Q: What chemical problem does this site pose?

A: The target, a Mor transcription activator domain-containing protein from Gammaproteobacteria, presents aromatic and aliphatic side chains on helices and a loop, with charged groups alongside. A binder must cover the oily surface while accommodating those charges. All structures and binding effects here are computed by a model rather than measured.

Q: The target sequence is: MEEKLQSLADKIARNKPLNVDEAASVAAILQILAQGFDPRPYFTPERDHAFPRVAADIVLYARIERARTHSTQAKALEITANQAGISITTAKRVYERVRNTYFQEK

The starting minibinder, our first baseline, is: SKVDEAFEKLLIEVEEVLKKAKPLLKELKEKGETEKAYILQQGITILQSLIAQFEKTKDEKEKASILMDVNDLKNFIKKFIRFNSN

Structure prediction before any mutation:
């Protein structure tokens, strides 16, 4: 994490443009800090760039849930994946991950 | 307009949901449930960003799309509170 942060800081100090992934990482770090969290656990080697994906995953999950109010899960995944420009397989992975991680029944 | 009327009614519901979400956020942080606290905070942040986008947008089709996303995020947070409050 420190090496990655130093690289980003060097780019900004030298007025070099950040690519999409780099910009998302900086924005995520600033958001985490602004919210009062330590960003270090969220940028482990296993979860590189996880925070930009988390925000997109929340929106995708919420849209799928809306579609499910008037369709099957399979159809909701299809509709939402098409709207988002992603594969149905990707939409299913995101939906199940969010559900299994944060909405486990007791 | 009908979209604007729906938005005003939705904001009432959003305020009620956020009143419950903020104490839960504090509780999760105090308990060391950092991953859950982060997700709840992200949901709140996205919801607030969508509301700001609605208010600055003039196009009625775009406003209607944003309105649906506001409602979606409100329901996400409401569900999160239900599953993570007790």
């Amino acid at each position: 994490m420190e090496e990655k942060l130093q690289s980003l800081a060097d780019k900004i100090a030298r007025n070099k443009p950040l690519n999409v992934d780099e910009a998302a990482s900086v924005a995520a770090i600033l958001q985490i800090l602004a919210q009062g969290f330590d960003p270090r656990p969220y940028f482990t080697p296993e979860r590189d760039h996880a925070f930009p994906r988390v925000a997109a995953d929340i929106v995708l999950y919420a849209r799928i849930e809306r579609a499910r109010t008037h369709s099957t899960q399979a159809k909701a995944l299809e509709i939402t994946a098409n709207q988002a420009g992603i594969s149905i397989t990707t939409a299913k992975r995101v939906y199940e991950r969010v559900r299994n991680t944060y909405f486990q029944e007791k | 307009s009908k979209v604007d009327e729906a938005f005003e009614k939705l904001l009432i519901e959003v305020e009620e949901v956020l009143k419950k979400a903020k104490p839960l956020l504090k509780e999760l942080k105090e308990k060391g449930e950092t991953e859950k606290a982060y997700i709840l905070q992200q949901g709140i942040t996205i919801l607030q960003s969508l509301i700001a986008q609605f208010e600055k947008t003039k196009d009625e089709k775009e406003k209607a799309s944003i309105l649906m996303d506001v409602n979606d995020l409100k329901n996400f947070i409401k569900k999160f509170i239900r599953f993570n409050s007790n």

How do they meet?

A: Through the binder's second and third helices. Substitutions are always in the binder, and the residues they contact are the target's.

Q: What does D72E do? Asp72 packs against the target's Ala62 and Arg66, forming a salt bridge with the arginine.

A: Predicted affinity decreases, and the model cannot place the binder confidently. The charge is unchanged, so the extra methylene may fit poorly here.

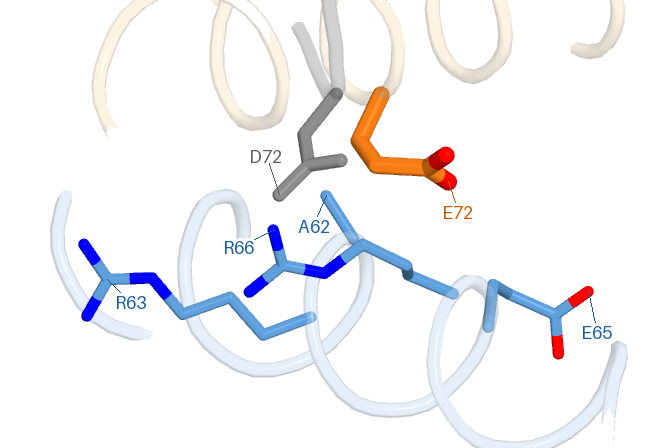
D72E near the target's Ala62 and Arg66, with the old side chain gray, the new one orange and target residues blue. Only one of the repeated predictions is pictured each time, with dashes for its possible hydrogen bonds; the text goes by what most predictions agree on, which may be fewer bonds.

Q: And M68L, where methionine rests against the target's Arg66?

A: It ranks about the same. Leucine keeps that contact, suggesting that either nonpolar shape serves.

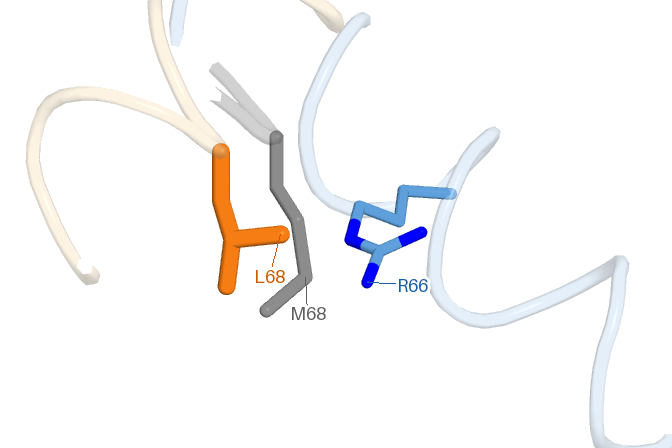
M68L beside the target's Arg66.

Q: Consider A37T + I39L + F80M + F83L. Ala37 has no steady contact, Ile39 meets the target's Tyr102, Phe80 its Tyr102 and Phe103, and Phe83 its Phe103 and Gln104.

A: This candidate is predicted to bind worse, with no reliable arrangement. Losing two rings from an aromatic cluster is a plausible cause, though no substitution is isolated.

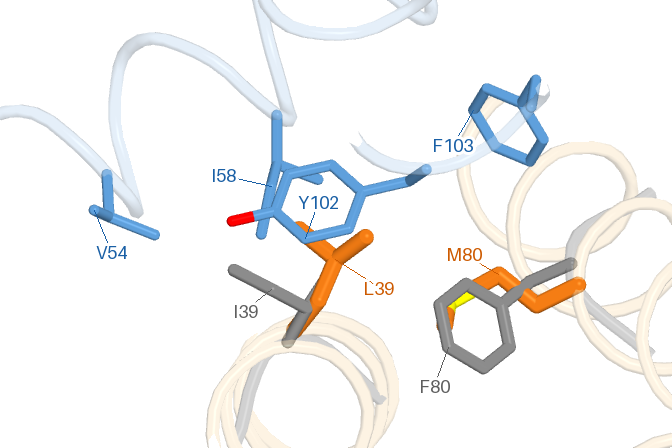
I39L + F80M overlaid on the baseline pose, near the target's Ile58, Tyr102 and Phe103.

Q: What about F80W + F83W, at those same rings around the target's Phe103?

A: Predicted binding is weaker, and the placement is uncertain. One or both tryptophans may be too bulky.

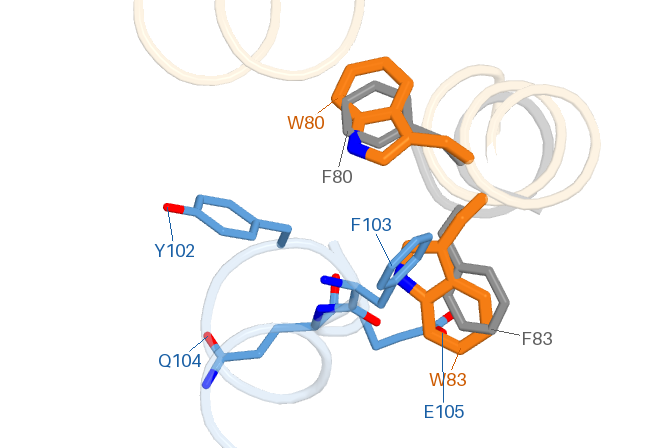
F80W + F83W by the target's Tyr102, Phe103 and Gln104.

Q: How does I39F + Q41F fare? Ile39 touches the target's Tyr102, while Gln41 has no regular partner.

A: Predicted affinity increases, making this the baseline. Phe39 reaches the target's Val54, Ile58, Val98 and Tyr102, and Phe41 lies against Gln31, Ile32, Gln35 and Phe37. Both probably bury more nonpolar surface, but their contributions cannot be separated.

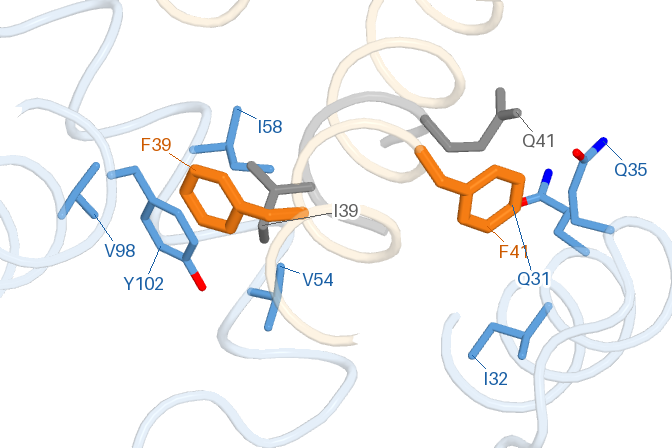
I39F + Q41F among the target's Ile32, Gln35, Val54, Ile58, Val98 and Tyr102.

Q: And F76I? Phe76 packs against the target's Ile58, Tyr61 and Phe103.

A: It ranks better and is carried forward. Ile76 meets the target's Tyr61, Ala62 and Glu65, while the binder's Phe39 gains Phe103. The smaller side chain may let the neighboring rings settle together.

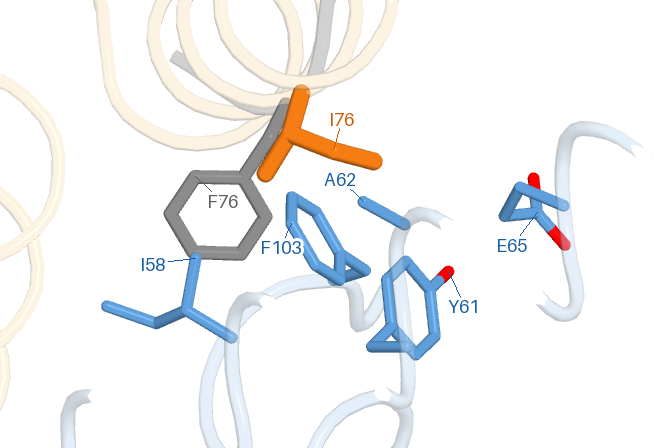
F76I with the target's Ile58, Tyr61, Ala62, Glu65 and Phe103.

Q: Lys29, in the binder's first helix, hydrogen-bonds to the target's Gln35 and touches Phe37. What does K29V do?

A: Predicted affinity decreases. Valine keeps the Phe37 contact but cannot make the hydrogen bond, which may explain the drop.

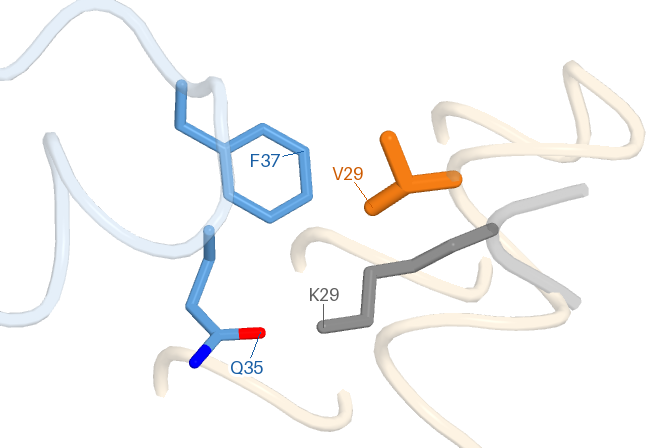
K29V near the target's Gln35 and Phe37.

Q: What about F39I + F41L? Phe39 currently touches the target's Ile58, Val98, Tyr102 and Phe103, and Phe41 its Gln31, Gln35 and Phe37.

A: The pair ranks far worse, and no dependable complex emerges. Both replacements are hydrophobic, so ring size or shape probably matters at one position or both.

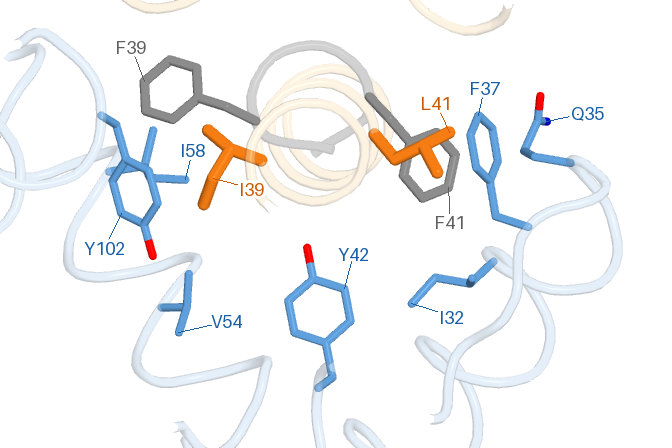
F39I + F41L among the target's Gln35, Phe37, Ile58 and Tyr102.

Q: And F80R, at the ring lying against the target's Tyr102 and Phe103?

A: Predicted binding is far weaker, without a trustworthy pose. Arginine can stack on aromatic rings, but burying its charge here is probably costly.

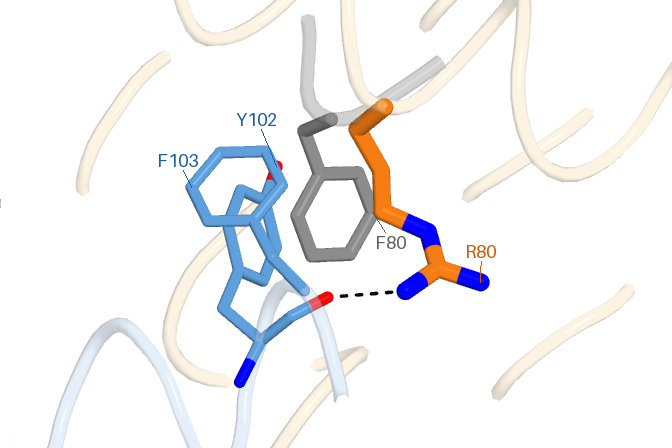
F80R beside the target's Tyr102 and Phe103.

Q: Phe83 now spans the target's Phe103, Gln104 and Glu105. How does F83I do?

A: It is predicted to bind worse. Isoleucine keeps Phe103 and Glu105 but loses Gln104, and a new salt bridge from the binder's Arg82 to Glu105 comes as Asp69 loses one to the target's Arg66. A flat ring may cover this loop better.

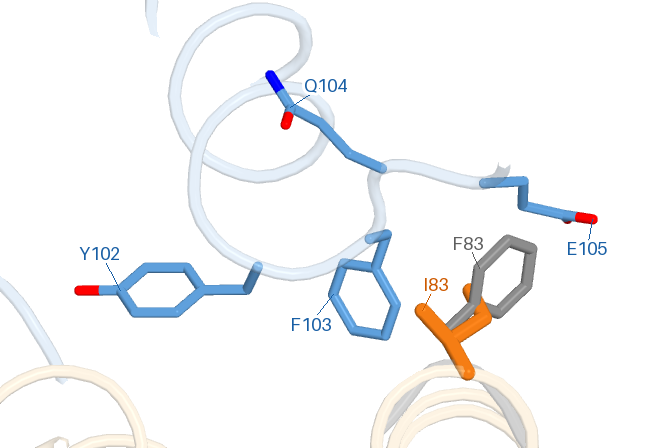
F83I against the target's Phe103, Gln104 and Glu105.

Q: What of E35K? Glu35 lies against the target's Thr101 and Tyr102.

A: Predicted affinity is essentially unchanged, so the baseline stays. Lysine only grazes Tyr102, suggesting that neither the charge nor the packing here contributes much.

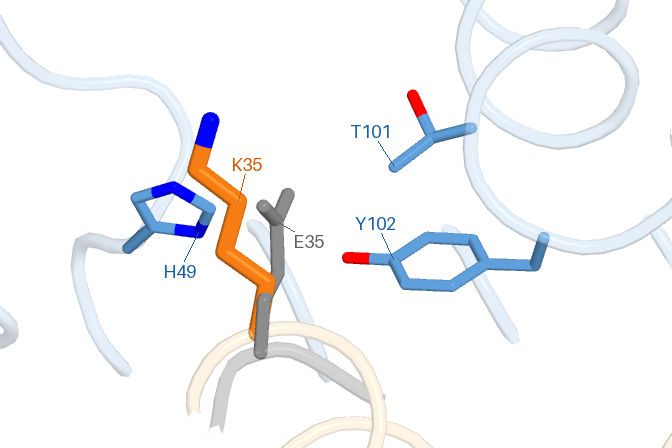
E35K near the target's Thr101 and Tyr102.

Q: And L73H, where leucine just brushes the target's Ile58 and Ala62?

A: Predicted binding is stronger, and this becomes the baseline. Histidine packs against Ile58, Val59 and Ala62, although the binder's Ile46 loses Val59. The flat ring may fill this space more fully.

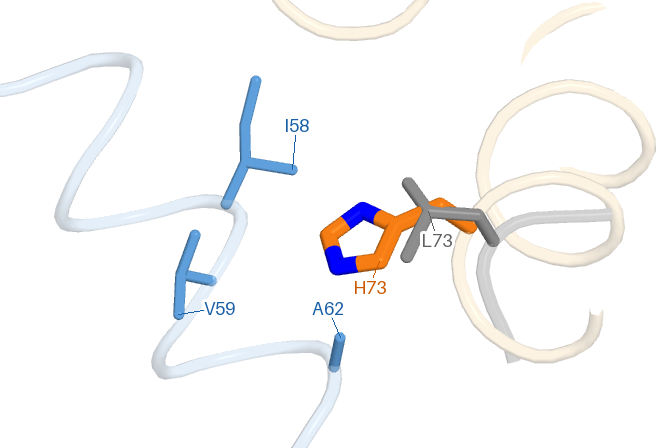
L73H facing the target's Ile58, Val59 and Ala62.

Q: Take E35V + Y38D + F39M + M68Q. Glu35 touches the target's Tyr102, Tyr38 its Phe37 and Val54, and Met68 its Arg66. Phe39 contacts Val54, Ile58, Val98, Tyr102 and Phe103.

A: This candidate ranks far worse. Val35 and Gln68 retain their partners, but Asp38 has no steady contact and Met39 loses Val54 and Val98. Thinner packing and a carboxylate near oily surface are likely causes, though neither is isolated.

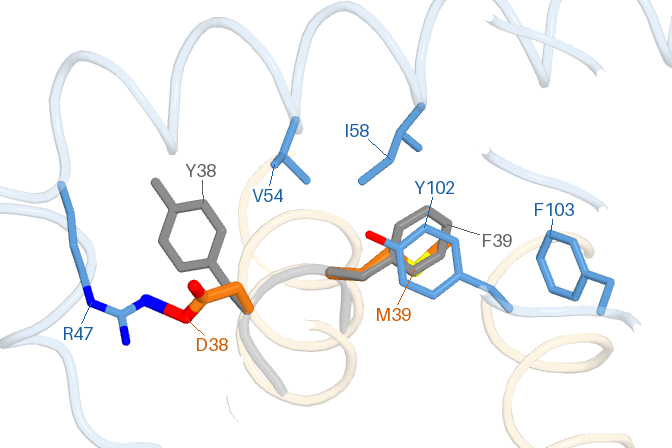
Y38D + F39M near the target's Val54, Ile58 and Tyr102, with the baseline binder overlaid on the new pose.

Q: How about Y38T + Q42A + T45D + D72V? Tyr38 meets the target's Phe37 and Val54, Gln42 its Val54, Thr45 skims Gln31, and Asp72 forms a salt bridge with Arg66.

A: Predicted affinity increases, and all four enter the baseline. Thr38 packs on the target's Phe51 and Val54, Ala42 and the binder's Phe41 also reach Phe51, and Asp45 grazes it. Val72 touches Ala62 and Arg66, and the binder's Ser65 gains hydrogen bonds to Arg66, while Lys29 loses those to Gln35. Smaller side chains may permit a closer approach to Phe51, but the credit belongs to the set.

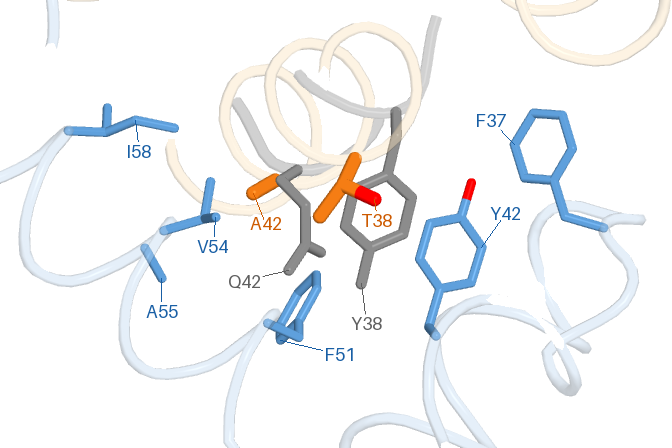
Y38T + Q42A near the target's Phe37, Phe51 and Val54.

Q: And F83Y, at the ring on the target's Phe103, Gln104 and Glu105?

A: It ranks about the same and is not kept. Tyrosine preserves the packing and adds a hydrogen bond to Glu105, which may merely replace bonds to water.

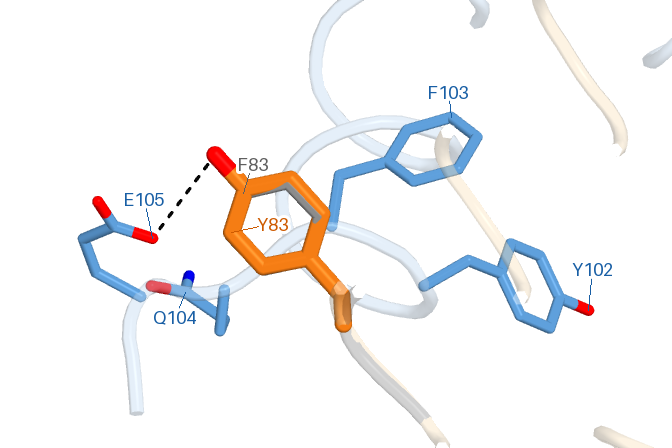
F83Y by the target's Phe103, Gln104 and Glu105, with the baseline binder overlaid on the new pose.

Q: What does F41V + V72L + K79F + F80E do? Phe41 touches the target's Phe51, Val72 its Ala62 and Arg66, and Phe80 its Tyr102 and Phe103. Lys79 hydrogen-bonds to Tyr61 and rests on Phe103.

A: Predicted binding is far weaker, and the model finds no convincing placement. A charge at binder position 80 is again suspect, but the other three substitutions could contribute.

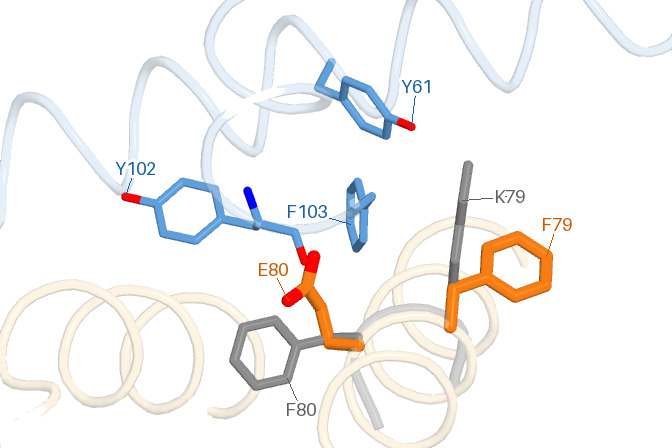
K79F + F80E overlaid on the baseline pose, near the target's Tyr61, Tyr102 and Phe103.

Q: Which design comes out best?

A: The one carrying Y38T + I39F + Q41F + Q42A + T45D + D72V + L73H + F76I. It ranks far better than the start, with a confidently predicted interface.

Its sequence is: SKVDEAFEKLLIEVEEVLKKAKPLLKELKEKGETEKATFLFAGIDILQSLIAQFEKTKDEKEKASILMDVNVHKNIIKKFIRFNSN

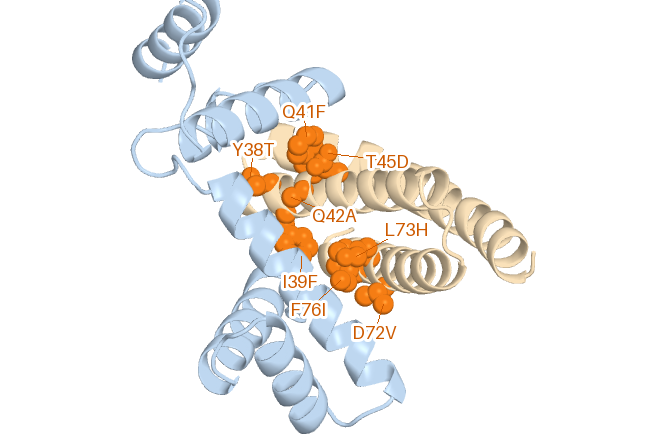
The final complex, with the target pale blue, the binder pale orange and side chains that differ from the start as orange spheres.

Q: So what does this target want from a binder?

A: The predictions favor aromatic packing around the target's Tyr102 and Phe103. The binder's Phe39 links these to Val54, Ile58 and Val98, Phe80 lies against both, and phenylalanine or tyrosine at 83 covers the loop.

Along the target's helix from Phe51 to Arg66, they favor a close fit. The binder's Thr38, Phe41 and Ala42 surround Phe51, Ile46 meets Ala55 and Ile58, and Val72, His73 and Ile76 gather at Ala62. Of these, only His73 and Ile76 have support from single substitutions.

Polar contacts line the edge: the binder's Ser65 and Asp69 engage the target's Arg66, Lys79 its Tyr61, and Asn84 the backbone of Tyr102. Binder positions 35 and 68 appear tolerant.

The predictions argue against a charge at binder position 80, glutamate at 72, isoleucine at 83, paired tryptophans at 80 and 83, and replacing the rings at 39 and 41 together with aliphatic side chains.